# Side-chain substitutions in a minibinder against UDP-N-acetylmuramoylalanine--D-glutamate ligase

The target is UDP-N-acetylmuramoylalanine--D-glutamate ligase from the Aneurinibacillus group, possibly just one domain of it.

Target sequence: MIFIEFCQSNMALWTKSVFEQLGHDPEWSDAEVMESECLGNCEQCFAQPFAIVEGEVVAADTPDALLTEIRAFIKKKEELDRQWRELGF

Starting binder: SDERELARAFRELRRAVAAGSFAAAKRIADRILAIGDRMVRNSIARAARRMSGGRPSAKERRRLALMERRQRRGMMRRIQPEIVPEMMKLLQ

A model of the two together, with the target as the first chain:
């Protein structure tokens, strides 16, 4: 399960569509998408679209670019997890 | 310090891989995971001691659990990229 968190203030300005697309995307049913009042990133809340993906801040210039980066992160994590299991972990 | 111990263990891992020993590399990787686990546990214990004299409320316990989850994921993001490419060389 992959945790993706959005800040309410950032969603009001930019990422509402990203939040909704991830939450309704059946391809990403293994992701838990969450909304929080404050994520402690106030400087970024008003500067650009962002999310916290597995504890890492992911930011982009547009909501569509953010969605693309989040999807790339998820795919990379899935491949890393596959390799991890192959090594015997 | 734990940071120096972790850095040293990564170097040992690379040497074990260069020597062609999966068993040695796996033992060192397991030690790296243990160091990372200890670093997170110690960080959370320090945070808990700062809360209500070490007896956190229900709200504080939920915050500690979220903090721990985030730190464990962050530690794995540090560790896995150092281990996986090296040890995959030994499976080829």
């Amino acid at each position: 399960m992959i945790f993706i968190e959005f800040c309410q203030s950032n969603m009001a300005l930019w990422t509402k569509s990203v939040f909704e697309q991830l939450g309704h995307d059946p391809e990403w049913s293994d992701a838990e998408v969450m909304e929080s009042e404050c994520l402690g990133n106030c400087e970024q809340c008003f500067a650009q679209p962002f999310a916290i993906v597995e504890g890492e801040v992911v930011a982009a210039d547009t909501p569509d670019a953010l969605l693309t980066e989040i999807r790339a992160f998820i795919k990379k994590k899935e491949e890393l997890d596959r390799q991890w299991r192959e090594l015997g972990f | 310090s734990d940071e120096r111990e972790l850095a040293r263990a990564f170097r040992e891992l690379r040497r074990a891989v260069a020597a062609g020993s999966f068993a040695a590399a796996k033992r060192i990787a397991d030690r790296i995971l243990a160091i990372g686990d200890r670093m997170v546990r110690n960080s959370i214990a320090r945070a808990a001691r700062r809360m209500s004299g070490g007896r956190p409320s229900a709200k504080e316990r939920r915050r500690l659990a979220l903090m721990e989850r985030r730190q464990r994921r962050g530690m794995m993001r540090r560790i896995q990229p150092e281990i996986v490419p090296e040890m995959m060389k030994l499976l080829q």

Every structure and binding effect here is computed by a predictive model rather than measured.

## 1. Position 81

The first substitution is P to S at position 81, in binder helix 3, where the proline has no consistent target contact. Given serine, the binder is predicted to bind better than the starting design, and this variant becomes the incumbent.

Serine only grazes target L80, so the benefit may come from relieving a helix of proline. Binder R69 gains a salt bridge to target E5 and binder R70 engages target L39, although binder M76 and I83 lose some packing.

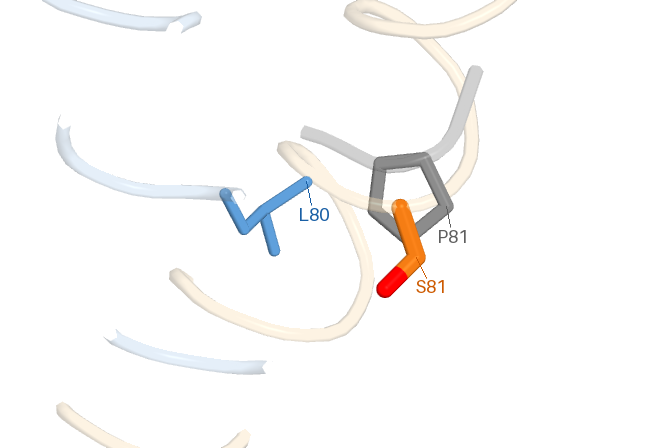
P to S at position 81 beside target L80, with the old side chain gray, the new one orange and target residues blue. In every panel, a dashed line is a polar contact in that particular model; some don't hold up in repeat predictions, and the text doesn't count them.

## 2. Position 30

D to T at position 30 replaces a helix 2 aspartate that brushes target F89. Assessed for binding, the variant is predicted to roughly match the incumbent, which stays.

Threonine makes no lasting contact, suggesting that the aspartate contributes little.

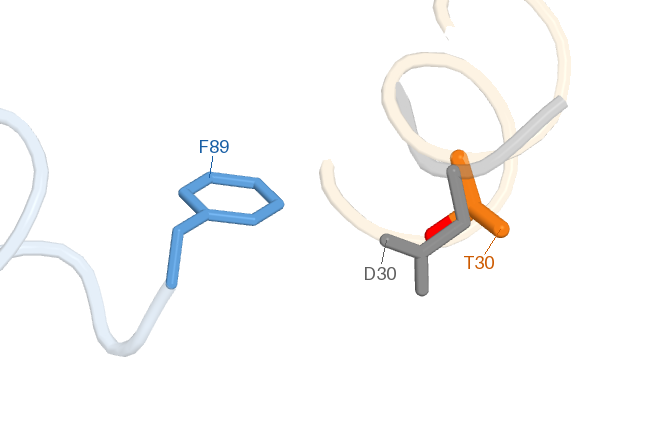
D to T at position 30, with target F89.

## 3. Positions 26, 30, 70 and 84

This variant combines K to G at position 26, D to H at 30, R to I at 70 and V to L at 84. Binder K26 rests against target F89, which binder D30 grazes. Binder R70 pairs with target E5 and contacts L39 and I52, while binder V84 nestles among target L80, Q83, W84 and L87. Predicted affinity comes out far behind the incumbent's, and the variant is dropped.

No reliable binding arrangement emerges. A lost salt bridge, a helix loosened by glycine or crowding by leucine could each contribute.

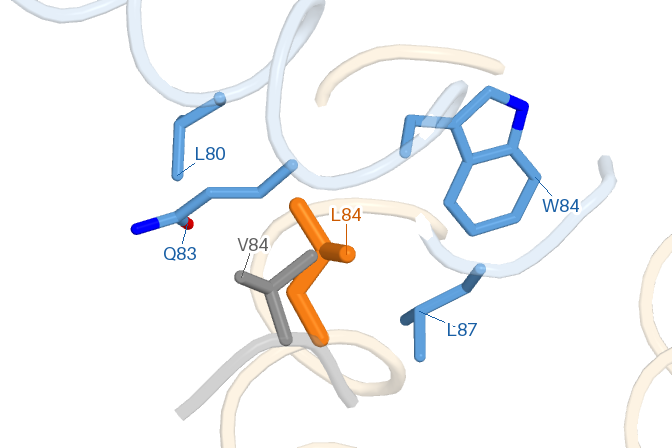
V to L at position 84, with target L80, Q83, W84 and L87.

## 4. Position 83

I to R at position 83 replaces a helix 3 isoleucine lying against target W84. With arginine, the binder is expected to bind far worse, so isoleucine stays.

The binder cannot be placed with confidence. A long, charged side chain probably suits this nonpolar contact poorly.

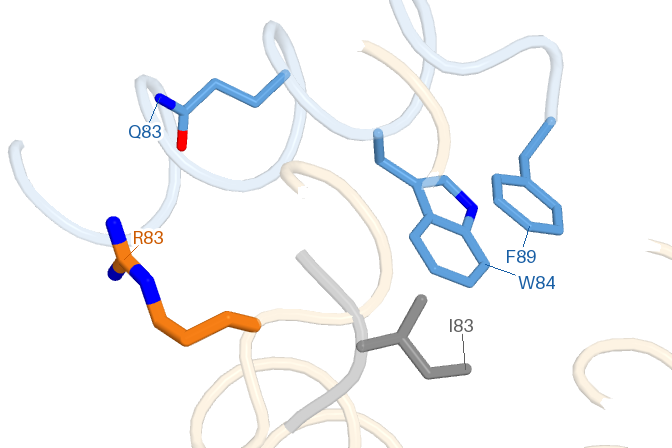
I to R at position 83, overlaid on the incumbent's pose, with target Q83, W84 and F89.

## 5. Position 29

A to F at position 29 changes a helix 2 alanine that sits against target F89. The variant is modelled as binding far less strongly than the incumbent and is discarded.

Its placement is uncertain, but a plausible reading is that a phenyl ring cannot fit where a methyl group does, however hydrophobic the surroundings.

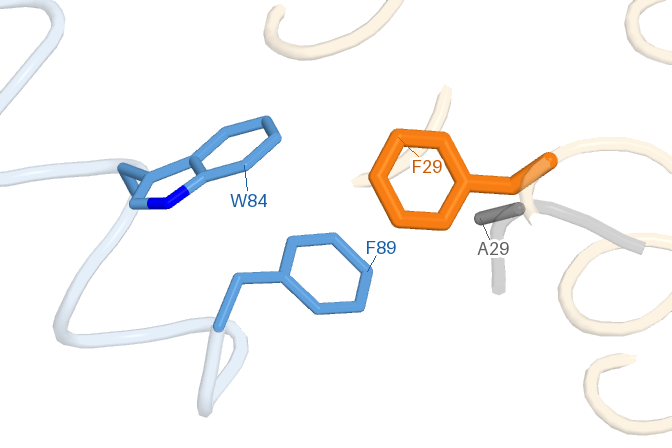
A to F at position 29, with target W84 and F89.

## 6. Position 84

V to E at position 84 alters the helix 3 valine surrounded by target L80, Q83, W84 and L87. Set against the incumbent, computed affinity falls far behind, and valine is retained.

No dependable complex is predicted. Burying a carboxylate in this largely nonpolar patch would probably strip away its water without supplying a countercharge.

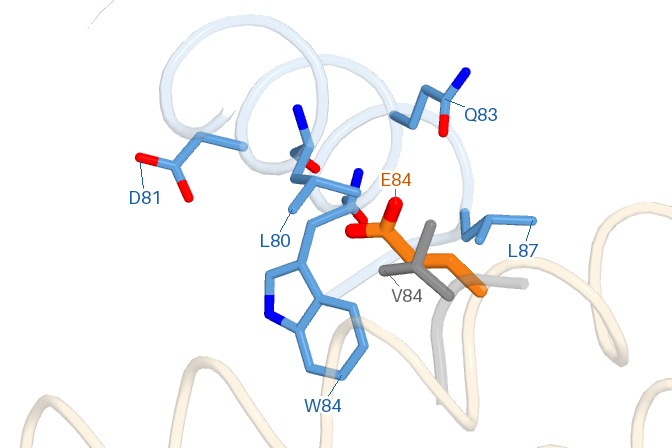
V to E at position 84, with target L80, D81, Q83, W84 and L87.

## 7. Position 83

I to V at position 83 shortens the side chain that meets target W84. Given valine, the binder is expected to bind about as before, so the incumbent stands.

Valine still reaches that tryptophan, and binder Q80 gains a hydrogen bond to target D81. Taken with the arginine result, this suggests that position 83 wants a modest nonpolar group, with some latitude in size.

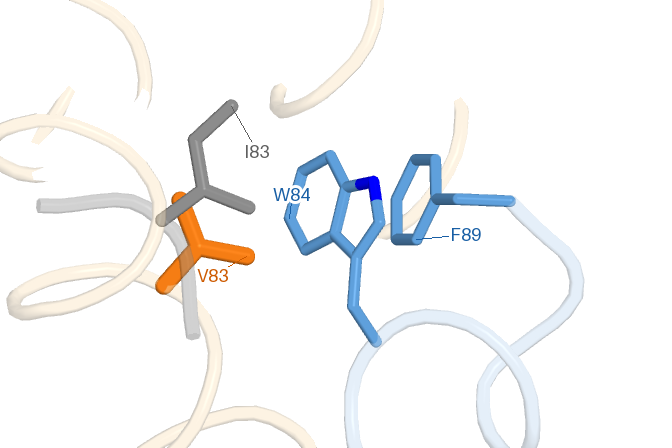
I to V at position 83, with target W84 and F89.

## 8. Position 77

R to Y at position 77 replaces a helix 3 arginine that forms a salt bridge with target E56 and leans on target F73. The variant is predicted to bind far more strongly than the incumbent and takes its place.

Tyrosine lies against target E56, F73 and L80 and hydrogen-bonds to target K76. Binder Q80 gains hydrogen bonds to target K77 and D81, and binder M76 returns to target W84. The ring apparently fills this partly hydrophobic site well enough to outweigh the lost salt bridge.

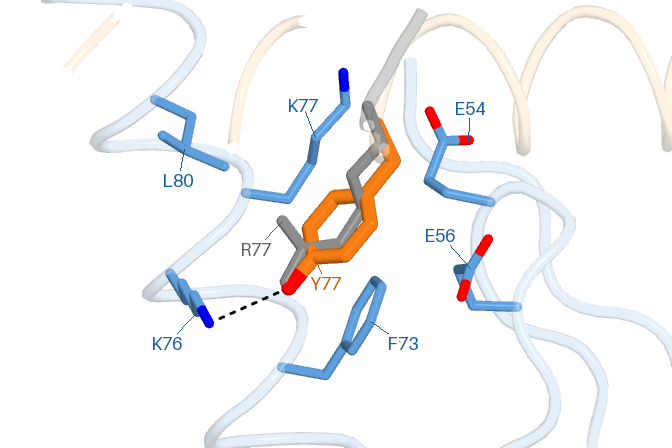
R to Y at position 77, with target E56, F73, K76, K77 and L80.

## 9. Positions 30, 69, 70 and 73

Here the substitutions are D to Y at position 30, R to F at 69, R to E at 70 and R to M at 73. The aspartate skims target F89. The helix 3 arginines pair with target E32, E5 and E54 respectively, and also cover target F3 and I52. Expected affinity trails far behind the incumbent's, and nothing is kept.

The prediction settles on no trustworthy pose. Removing positive charges opposite acidic residues, and reversing one, is a likely cause, though no single substitution can be blamed.

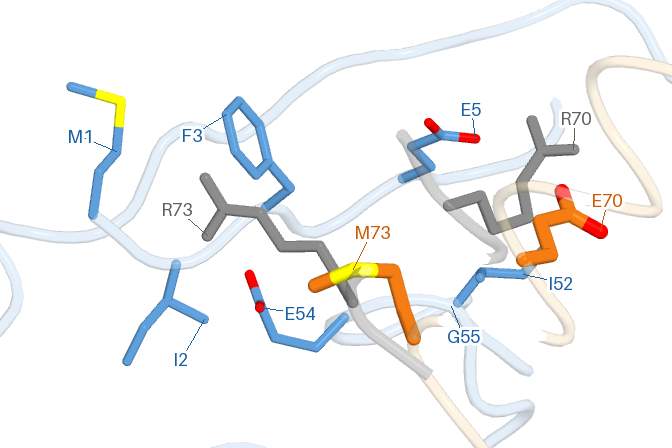
R to E at position 70 and R to M at 73, with target F3, E5, I52 and E54.

## 10. Position 73

R to Q at position 73 changes the arginine that lies on target F3, pairs with target E54 and hydrogen-bonds to the backbone of target M1. With glutamine, the binder is predicted to bind worse, so arginine remains.

Glutamine preserves the packing against target F3 and E54 but loses the salt bridge and hydrogen bond, implying that those polar interactions matter.

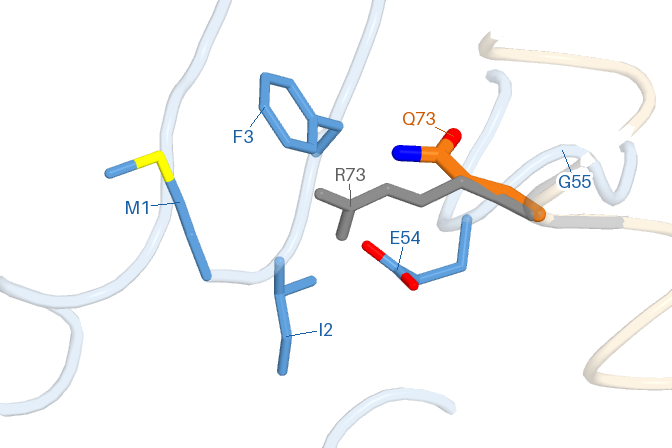
R to Q at position 73, with target M1, F3 and E54.

## 11. Positions 30, 63, 71 and 80

This variant carries D to R at position 30, R to E at 63, Q to N at 71 and Q to K at 80. Binder D30 grazes target F89, while binder R63 and Q71, in helix 3, have no stable target contacts. Binder Q80 hydrogen-bonds to target K77 and D81 and rests on W84. The variant is computed to bind more strongly, and all four substitutions enter the incumbent.

Binder K80 forms a salt bridge with target D81 and lies along target L80 and W84, while the other new residues make little or no contact. Binder K26 also gains a hydrogen bond to the backbone of target G88. The new lysine is the likeliest contributor, but its effect is not isolated.

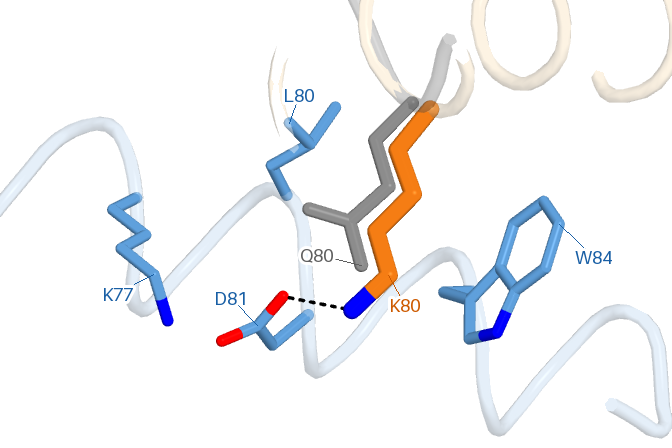
Q to K at position 80, with target K77, L80, D81 and W84.

## 12. Positions 74, 77, 78 and 80

Helix 3 receives G to K at position 74, Y to F at 77, R to T at 78 and K to R at 80. The glycine shares a backbone hydrogen bond with target E54, and the tyrosine contacts target E56, F73, K77 and L80. Binder R78 and K80 pair with target E56 and D81 respectively. Modelled affinity comes out far behind, leaving the incumbent in place.

Binder F77 and T78 lose target E56, although binder K74 now pairs with it. Binder R80 keeps the bridge to target D81 but approaches the positive target K77. Repulsion and the missing tyrosine hydroxyl may contribute, though the contacts do not fully explain so large a drop.

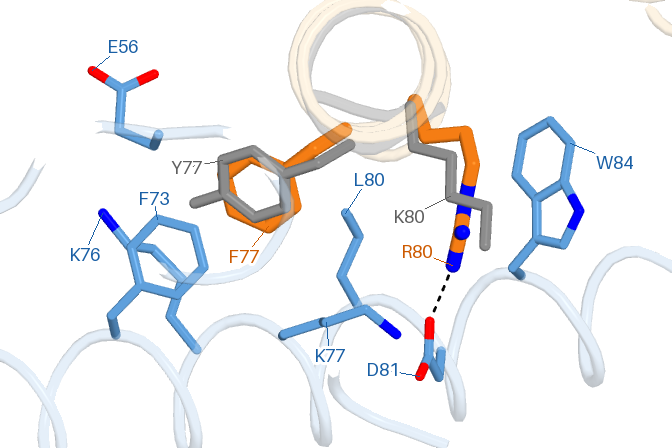
Y to F at position 77 and K to R at 80, with target E56, F73, K77, L80, D81 and W84.

## 13. Position 81

S to Y at position 81 replaces the serine that just reaches target L80. Given tyrosine, the binder is predicted to bind much the same, and serine stays.

The ring only brushes target K76 and L80, so its extra bulk probably buries little surface.

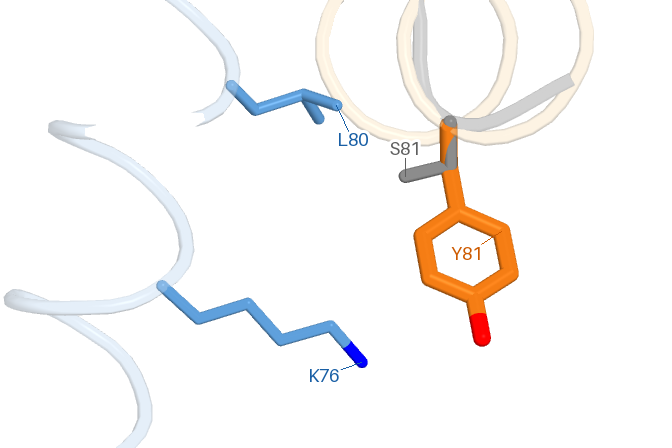
S to Y at position 81, with target K76 and L80.

## 14. Position 81

S to L at position 81 changes the same serine beside target L80. The variant is expected to bind about as strongly as the incumbent and is not adopted.

Leucine does settle against that target residue, to no evident benefit. Since serine, tyrosine and leucine fare alike, what counts here may simply be the absence of proline.

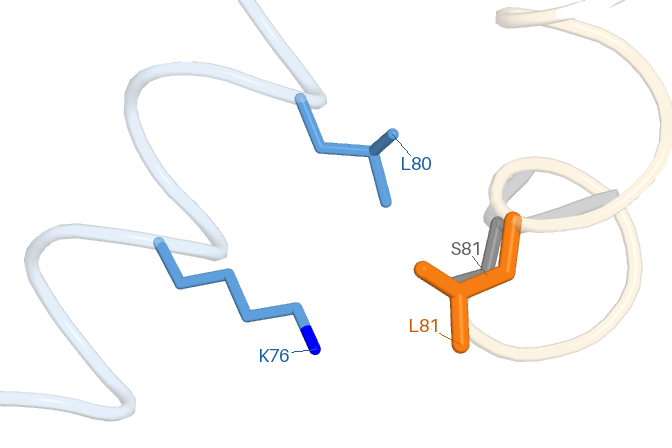
S to L at position 81, with target L80.

## 15. Position 26

K to V at position 26 replaces a helix 2 lysine that covers target G88 and F89 and hydrogen-bonds to the former's backbone. Predicted affinity comes out roughly even, so the incumbent holds.

Valine retains only a glancing contact with target F89, suggesting that the lysine's interactions at the target's chain end are dispensable.

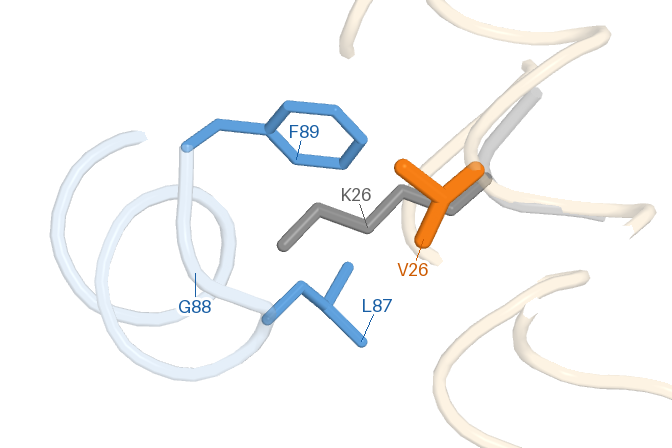
K to V at position 26, with target L87, G88 and F89.

## 16. Positions 66, 70, 73 and 77

This variant has L to K at position 66, R to P at 70, R to P at 73 and Y to E at 77, all in helix 3. The leucine touches target M34, the arginines pair with target E5 and E54, and the tyrosine sits among target E56, F73, K77 and L80. With these substitutions, the binder is expected to bind far worse, so none is kept.

No credible pose results. The prolines probably disrupt the helix besides removing salt bridges, and glutamate may repel target E56, but these effects cannot be separated.

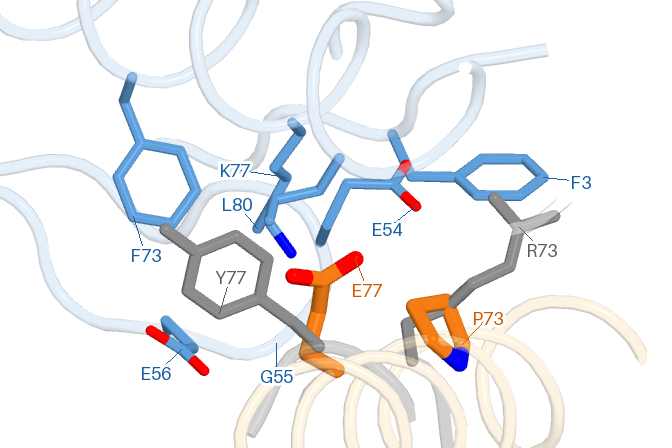
Y to E at position 77 and R to P at 73, with target F3, E54, E56, F73, K77 and L80.

## The best design and what the predictions favor

The best design is variant 11, with a confidently modelled interface and far better predicted binding than the start. It carries P to S at position 81, R to Y at 77, D to R at 30, R to E at 63, Q to N at 71 and Q to K at 80.

Final sequence: SDERELARAFRELRRAVAAGSFAAAKRIARRILAIGDRMVRNSIARAARRMSGGRPSAKERRELALMERRNRRGMMYRIKSEIVPEMMKLLQ

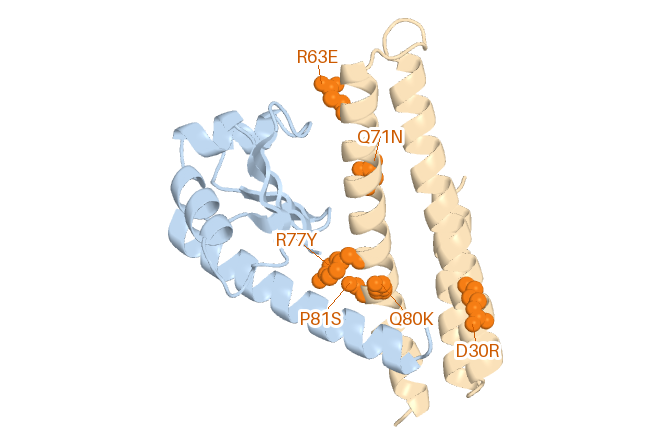
The final complex, with the target pale blue, the binder pale orange and side chains that differ from the start as orange spheres.

The predictions favor a helix 3 that runs from positive to hydrophobic. Binder R69, R70, R73 and R78 meet target E32, E5, E54 and E56 respectively, with position 73 supported by a single substitution. In the middle, tyrosine is favored at 77, against target F73 and L80. Lysine at 80 appears to suit target D81, though it arrives with other changes.

Around target W84, L87 and F89, the models favor compact nonpolar binder residues: alanine at 29, isoleucine or valine at 83 and valine at 84. Binder F22, L33, M87, M88 and L91 extend that patch but are untested. Positions 26, 30 and 81 tolerate some variety.

The predictions argue against proline at 81 and probably in the helix just before it, a bulky ring at 29, charge at 83 or 84, and stripping positive charge from positions 69, 70 and 73.